# Reading the interface between a minibinder and a SWIM-type protein

A tyrosine set between two lysine- and arginine-bearing stretches near the target's N-terminus marks this site, which also takes in several loops and positively charged helical segments. The target is a bacterial SWIM-type domain-containing protein, and the binder is a helical minibinder of 94 residues. Every structure and outcome here is a model's prediction, untested by experiment.

Target sequence: MSWYGFKPYVPVAQRRAQAAKEVAKRTKKGQAVAPVNVQGKAIASTFWGKAWCTNLESYSDFANRLPRGRSYVRNGSVVDLKIEKGRIKALVSGSELYEVEVDITTLPRAKWEALKKQCAGKIGTLVELLQGKLSKAVMELVTDREKGLFPKPNEIKMQCSCPDYAGMCKHVAATMYGVGNRLDSAPELLFMLRCVDHMELIEQAVPAAPLAGKGTAPVIAAGDLGAIFGIEIGSAPVPPTASSTPKKPTAKKTTKKTVKKPVKKSAAVKKKPTPKKG

Starting binder: QHLSDAETAAALIRILEQIRARARAHGELDPEIEEEIRYIINGIRQGVDLNILIDDIEYLISQLKMEDEGSNPELVRELSAIMAELMAVRRAYQ

Here is the predicted structure of the unmutated complex.
Amino acid sequence: MSWYGFKPYVPVAQRRAQAAKEVAKRTKKGQAVAPVNVQGKAIASTFWGKAWCTNLESYSDFANRLPRGRSYVRNGSVVDLKIEKGRIKALVSGSELYEVEVDITTLPRAKWEALKKQCAGKIGTLVELLQGKLSKAVMELVTDREKGLFPKPNEIKMQCSCPDYAGMCKHVAATMYGVGNRLDSAPELLFMLRCVDHMELIEQAVPAAPLAGKGTAPVIAAGDLGAIFGIEIGSAPVPPTASSTPKKPTAKKTTKKTVKKPVKKSAAVKKKPTPKKG
Amino acid sequence: QHLSDAETAAALIRILEQIRARARAHGELDPEIEEEIRYIINGIRQGVDLNILIDDIEYLISQLKMEDEGSNPELVRELSAIMAELMAVRRAYQ
């Protein structure tokens, strides 16, 4: 083998330390990180967060990696999770810092139109969905294999920087569980992920207040939704990065030189104070 | 201190390669874990410090034990035996 394909041995402790420094560096630059914090054994607590996880577990395509992914997400390994239009991005800490990107196919238009019609007959159901409470009928809509919002395996394109080139590695699995956790507090992200606008459900649900501009999703302010349905929608479309701090000026540009000497005796490190990791 | 006995190094590498081959054939081994075993093999070939190799094997064992289903108890036993052999070699150098 050529010396070019031969990379130097780097101890696991050193690779993990480098990963921790990289995350800290992003925080000091004022970049918000949005970790997934699972408080107990249950990854998600709301109906739709749990339904996301149950749906993920229902596909045999993913069965081999999901248990390891659960262990990873419960142990705080998903150190950043961001849900964008049609995309999930995550940083997952293992022996190194791994970058995960998951692309989700846009919900087919016909499916979206059918869902809007079904939700129009269940207007209180939309309110409950935004509040994390769902009726049984809405549960079946959201988790229906053929008519719901959750993507099927062939609609999910997964990538990870780890050595596992199979469809779903444990880092991707942990990321997907993290989505379920994030949906607990931000259920509207599911619509963003499928590239549809949940405000269009209001247009179908309230024919008594149609805008003259027909055929397009009406632009209804969050306050108008509250007035129409008699609820407060103060948590309307807060981006998944709602924890993005406007800027945490960090005078400590002295974030460690990213030590370039991988040759560190782990034995010396083992005396270093270990954060009480539980 | 480094593992300098070529026969011991070759034997440990052979065992680690057999572990990889066996687990790979059955789809039982997490590819990240497999890559860490490969790094350990390369570390033995390169004469990396025994303390570092032992620490990396200990990390691997800890990762395998964290899995909810205890999916690789035989691998944990095998890696523990390899770690014990490296620790014995380290003691002999002192």

Each variant is built on the best design so far, called the incumbent, and compared with it.

## 1. G43A

Binder Gly43, in helix 2, just grazes target Tyr9. Would G43A be expected to raise or lower binding?

Lower it sharply, most likely. The variant has no reliable bound arrangement and is dropped. There may be too little room beside the tyrosine ring for even a methyl group.

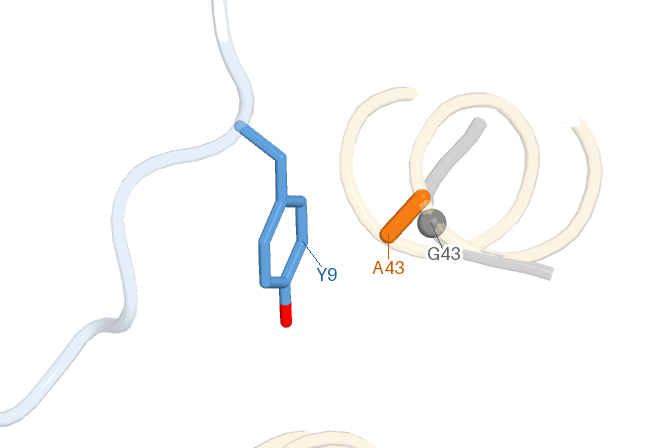
G43A overlaid on the earlier pose near target Tyr9, with the old side chain gray, the new one orange and the target's residues blue. Throughout, dashed lines are the polar contacts of just the one model drawn; the text follows the consensus of the predictions, so the two can differ.

## 2. I52D

Binder Ile52, in helix 3, rests against target Tyr9 and Pro11. Does the I52D variant gain or lose affinity?

It loses much of its predicted affinity, and the model cannot place it with confidence. Covering a charge with two largely nonpolar rings is probably costly, so isoleucine stays.

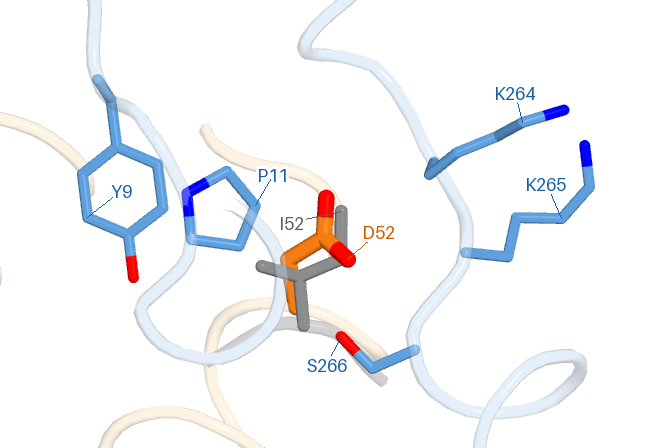
I52D overlaid on the earlier pose, with target residues including Tyr9 and Pro11.

## 3. Y59K

Binder Tyr59, in helix 3, lies against target Val12, Arg16 and Ser95 and hydrogen-bonds to that arginine. How should Y59K rank against the incumbent?

Far below it in predicted binding, with no dependable complex. Lysine gives up the broad ring and brings a positive charge toward target Arg16, either of which could hurt. Tyrosine is retained.

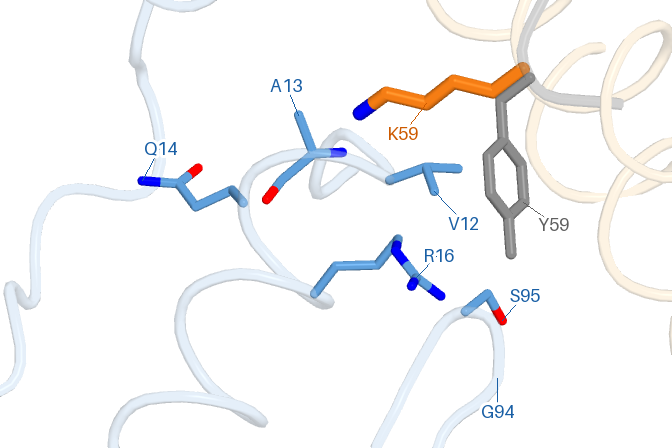
Y59K overlaid on the earlier pose near target Val12, Arg16 and Ser95.

## 4. E32R/E35R

In helix 2, binder Glu32 hydrogen-bonds to target Tyr72, Ser95, Tyr98 and His171 and forms a salt bridge with Lys170, while binder Glu35 touches target Pro163. Is this a worse binder after E32R/E35R?

Yes, it is predicted to bind far worse, and no convincing pose emerges. Reversing the charge beside target Lys170 is a plausible cause, though the two mutations are not tested separately. Neither is kept.

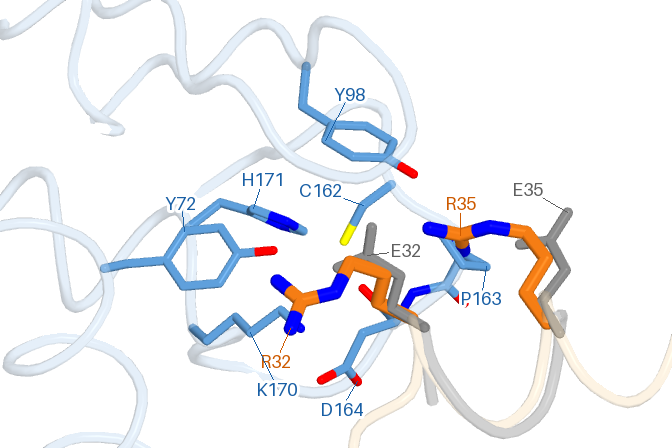
E32R/E35R overlaid on the earlier pose near target Tyr72, Tyr98, Pro163, Lys170 and His171.

## 5. P31G/I33T

At the start of helix 2, binder Pro31 leans on target Asp164, while binder Ile33 has no lasting contact with the target. Does P31G/I33T strengthen the binder's hold?

Yes, predicted binding strengthens greatly, and this variant becomes the incumbent. The backbone of binder Gly31 hydrogen-bonds to target Asp164, and binder Thr33 brushes target Lys170. Binder Arg24 and the backbone of Leu29 now reach target Tyr165, and binder Asp30 meets target Arg65.

Unlike proline, glycine has a backbone NH to donate, which may help this stretch settle against the target. Because the mutations arrive together, the credit belongs to the pair.

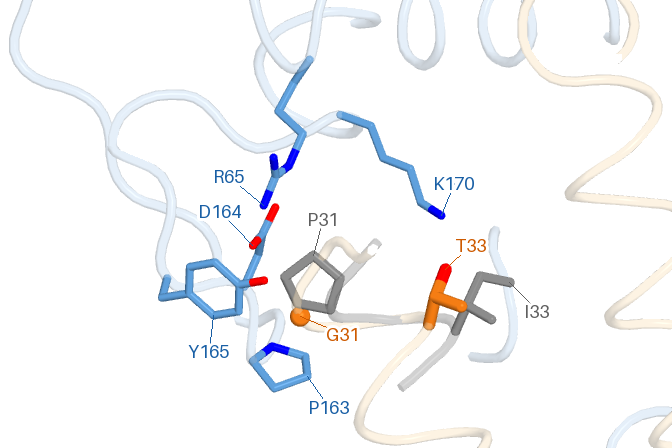
P31G/I33T with target Arg65, Pro163, Asp164, Tyr165 and Lys170.

## 6. E36D

Binder Glu36, in helix 2, forms a salt bridge with target Arg15 and a hydrogen bond with target Ser95. Should E36D raise or lower binding?

Lower it greatly, the model predicts, so glutamate stays. Binder Asp36 pairs with both target Arg15 and Arg16 but loses the serine bond. Binder Tyr39 and Tyr59 also gain contacts with target Val10 and Ala13, respectively. Aspartate's shorter reach and poorer fit to a helix may outweigh these additions.

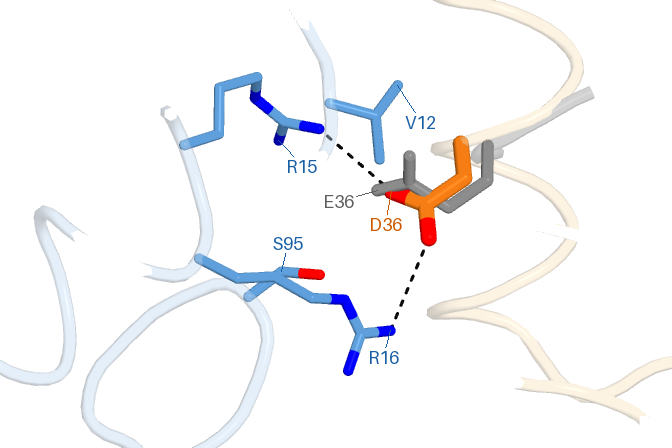
E36D with target Val12, Arg15, Arg16 and Ser95.

## 7. D56G/E67A

In helix 3, binder Asp56 nestles against target Tyr9, Pro11 and Val12, hydrogen-bonding to the tyrosine and the valine backbone. Binder Glu67 forms salt bridges with target Arg68 and Lys170. Does D56G/E67A gain or lose affinity?

It loses heavily in computed affinity, has no trustworthy pose and is discarded. Polar contacts are removed from two parts of the site, and glycine may also loosen the helix. Each mutation's share is unknown.

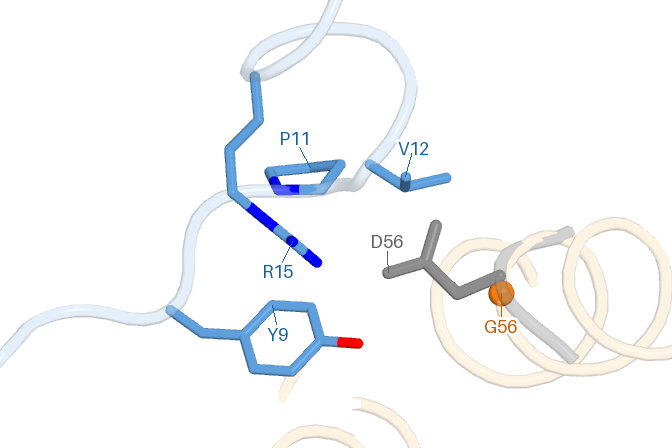
D56G overlaid on the earlier pose near target Tyr9, Pro11, Val12 and Arg15.

## 8. E36P

Binder Glu36 still links target Arg15 and Ser95. Where should E36P rank against the incumbent?

Far below it in modelled binding, so the incumbent stands. The variant's position on the target is uncertain. Proline removes the acid and probably distorts helix 2, since it cannot donate a helical hydrogen bond.

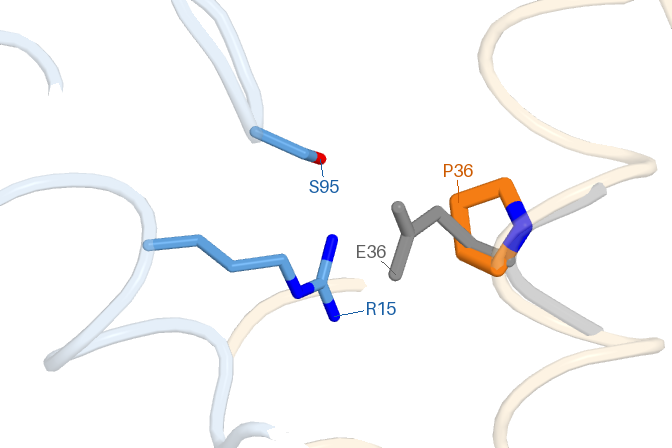
E36P overlaid on the earlier pose near target Arg15 and Ser95.

## 9. D68L

Binder Asp68, late in helix 3, hydrogen-bonds through its backbone to target Ser71. Is the binder worse after D68L?

No, it is predicted to bind better, and D68L joins P31G/I33T in the incumbent. Binder Leu68 lies against target Arg68, whose side-chain carbons may suit a nonpolar neighbour.

Other contacts shift too. Binder Leu53 meets target Tyr9, and binder Glu67 reaches target Ser71 and Tyr72. Binder Arg24, Asp30 and Glu32 lose their packing against target Tyr165, Lys170 and His171, respectively.

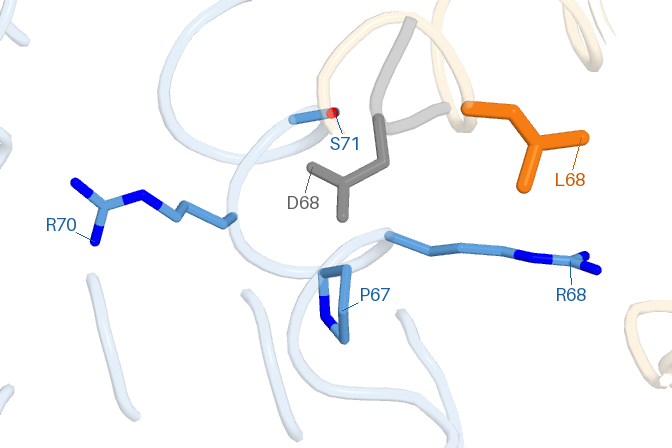
D68L with target Pro67, Arg68, Arg70 and Ser71.

## 10. G31R/L68F

Binder Gly31 bonds through its backbone to target Asp164, and binder Leu68 touches target Arg68. Does G31R/L68F tighten the hold?

No, predicted binding gets weaker, and neither mutation is kept. Both contacts survive, and binder Arg31 adds packing and a hydrogen bond to target Pro163, while the backbone of binder Met66 bonds to target Ser71. However, binder Leu29 loses its bond to target Tyr165, and binder Glu67 its salt bridge to target Arg68. Either larger side chain might be displacing its neighbours.

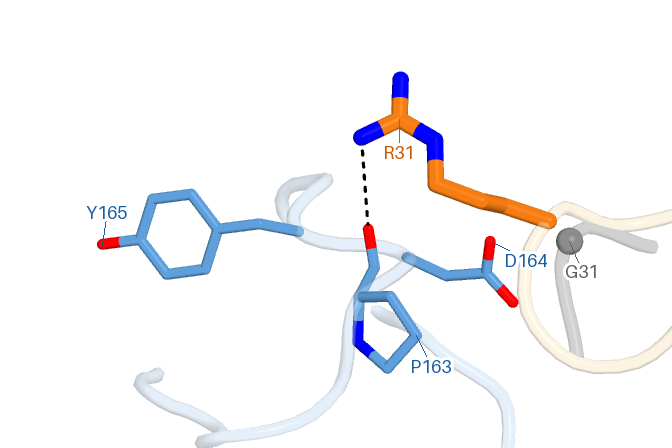
G31R with target Pro163, Asp164 and Tyr165.

## 11. D30H

Binder Asp30, in the loop before helix 2, touches target Arg65 and forms salt bridges with target Arg68 and Lys170, though it also lies near the target's like-charged Asp164. Would D30H raise or lower binding?

Lower it by a wide margin, according to the model, so aspartate stays. Binder His30 touches target Arg68 but makes neither salt bridge. The bond from binder Leu29 to target Tyr165 disappears, while one from binder Met66 to target Ser71 appears. Attraction to the basic residues seems to matter more than repulsion from the nearby acid.

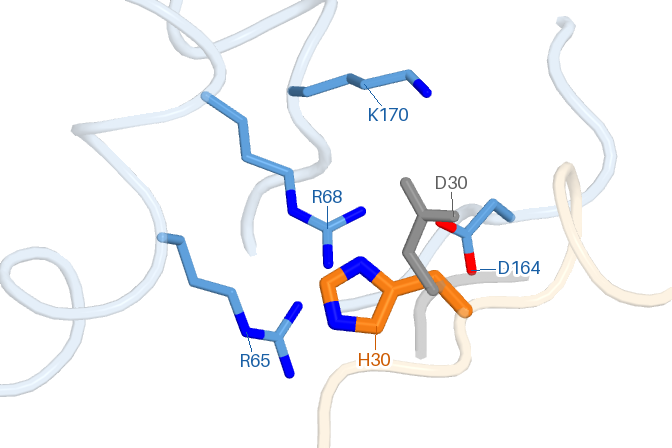
D30H with target Arg65, Arg68, Asp164 and Lys170.

## 12. D30R

Binder Asp30 remains paired with target Arg68 and Lys170, close to target Asp164. Does D30R gain or lose affinity?

It suffers a large predicted loss and is set aside, with no well-defined complex. Arginine could in principle pair with the target's aspartate, but the surrounding positive charges probably repel it.

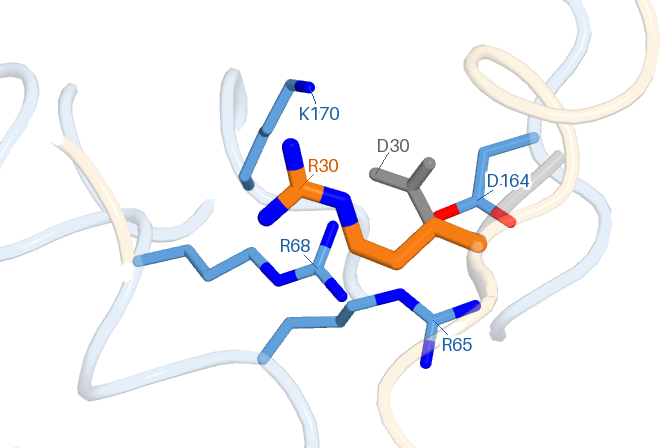
D30R overlaid on the earlier pose near target Arg65, Arg68, Asp164 and Lys170.

## 13. M66Q

Binder Met66, in helix 3, lies across target Ser71, Tyr72 and Asn75. How should M66Q rank against the incumbent?

About level in predicted binding, so methionine stays. Binder Gln66 hydrogen-bonds to target Asn75, while binder Glu67 loses its backbone bond to target Ser71. The new polar contact may roughly repay what is lost.

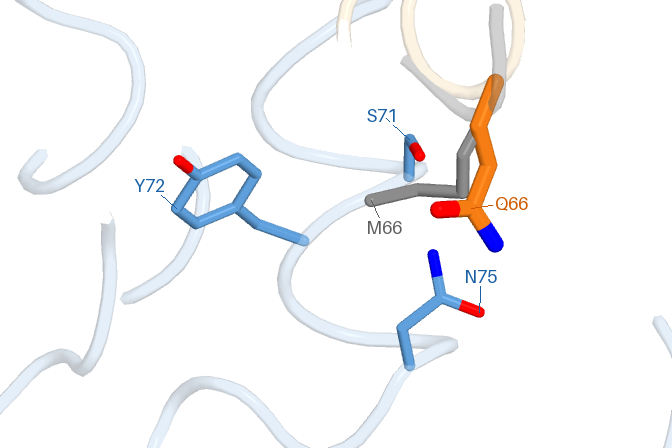
M66Q with target Ser71, Tyr72 and Asn75.

## 14. E35H

Binder Glu35, in helix 2, rests on target Pro163. Does E35H make this a worse binder?

No, it is expected to bind better, and E35H is carried forward. Binder His35 touches the same proline, so the contacts alone do not explain the gain. A flat ring may suit that surface better than a carboxylate does.

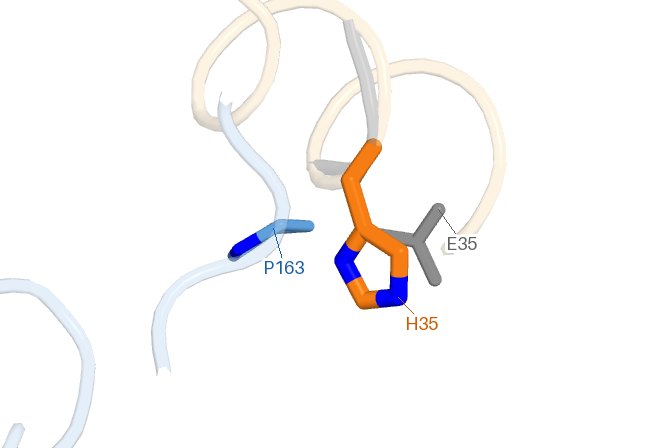
E35H beside target Pro163, with the earlier binder overlaid on the variant's pose.

## 15. E36P

In the current incumbent, binder Glu36 keeps its salt bridge with target Arg15. Does E36P strengthen binding in this setting?

No, modelled binding is far weaker, and the mutation is rejected. Binder Pro36 makes no stable contact. Binder Leu29, Gly31 and Glu32 lose hydrogen bonds to target Tyr165, Asp164 and His171, respectively, suggesting a disturbance along helix 2. New contacts from binder Glu32 to target Lys170 and from binder Thr33 to target Arg68 apparently fail to compensate.

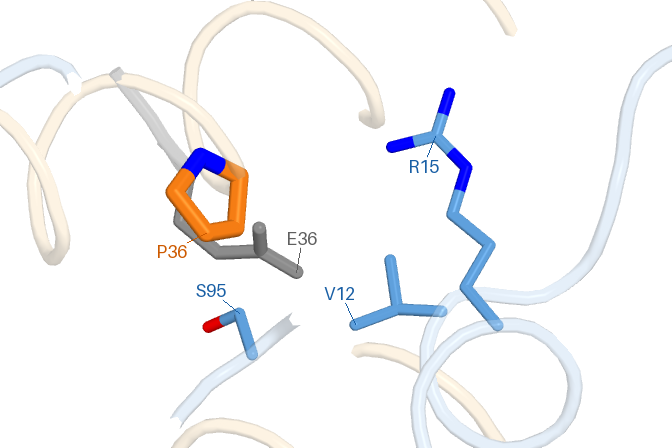
E36P with target Val12, Arg15 and Ser95.

## What does this target want from a binder?

The best design overall carries P31G/I33T/E35H/D68L and ranks far above the start in predicted binding.

Final binder: QHLSDAETAAALIRILEQIRARARAHGELDGETEHEIRYIINGIRQGVDLNILIDDIEYLISQLKMELEGSNPELVRELSAIMAELMAVRRAYQ

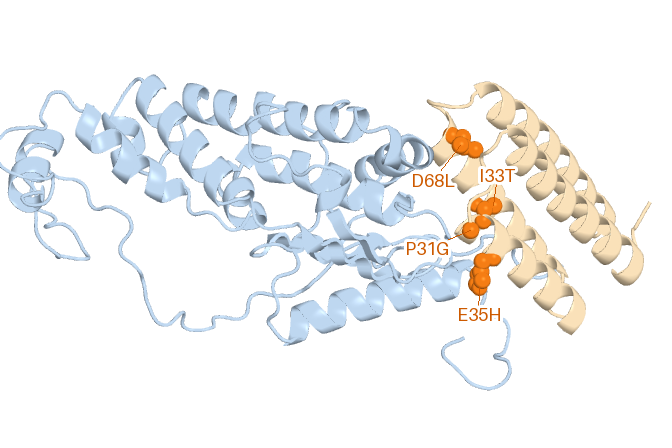
The whole final complex, with the target pale blue, the binder pale orange and the side chains that differ from the start as orange spheres.

The predictions favor acids facing the target's basic residues: binder Asp30 at target Arg68 and Lys170, and binder Glu36, with its full length, at target Arg15. Binder Glu32, Asp56 and Glu67 also look worth keeping, although each is changed only as part of a pair.

Along the target's stretch from Tyr9 to Arg16, they favor a close fit, with tiny Gly43, nonpolar Ile52 and aromatic Tyr59 on the binder. Near target Pro163 to Tyr165, they prefer binder His35 and the Gly31/Thr33 combination. Binder Leu68 suits target Arg68, while binder position 66 accepts methionine or glutamine about equally.

On the binder, the predictions argue against histidine or arginine at 30, aspartate or proline at 36, alanine at 43, aspartate at 52 and lysine at 59. They also disfavor paired arginines at 32 and 35, and added bulk at 31 and 68 together. Extra contacts do not reliably improve predicted binding when they come at the cost of existing ones.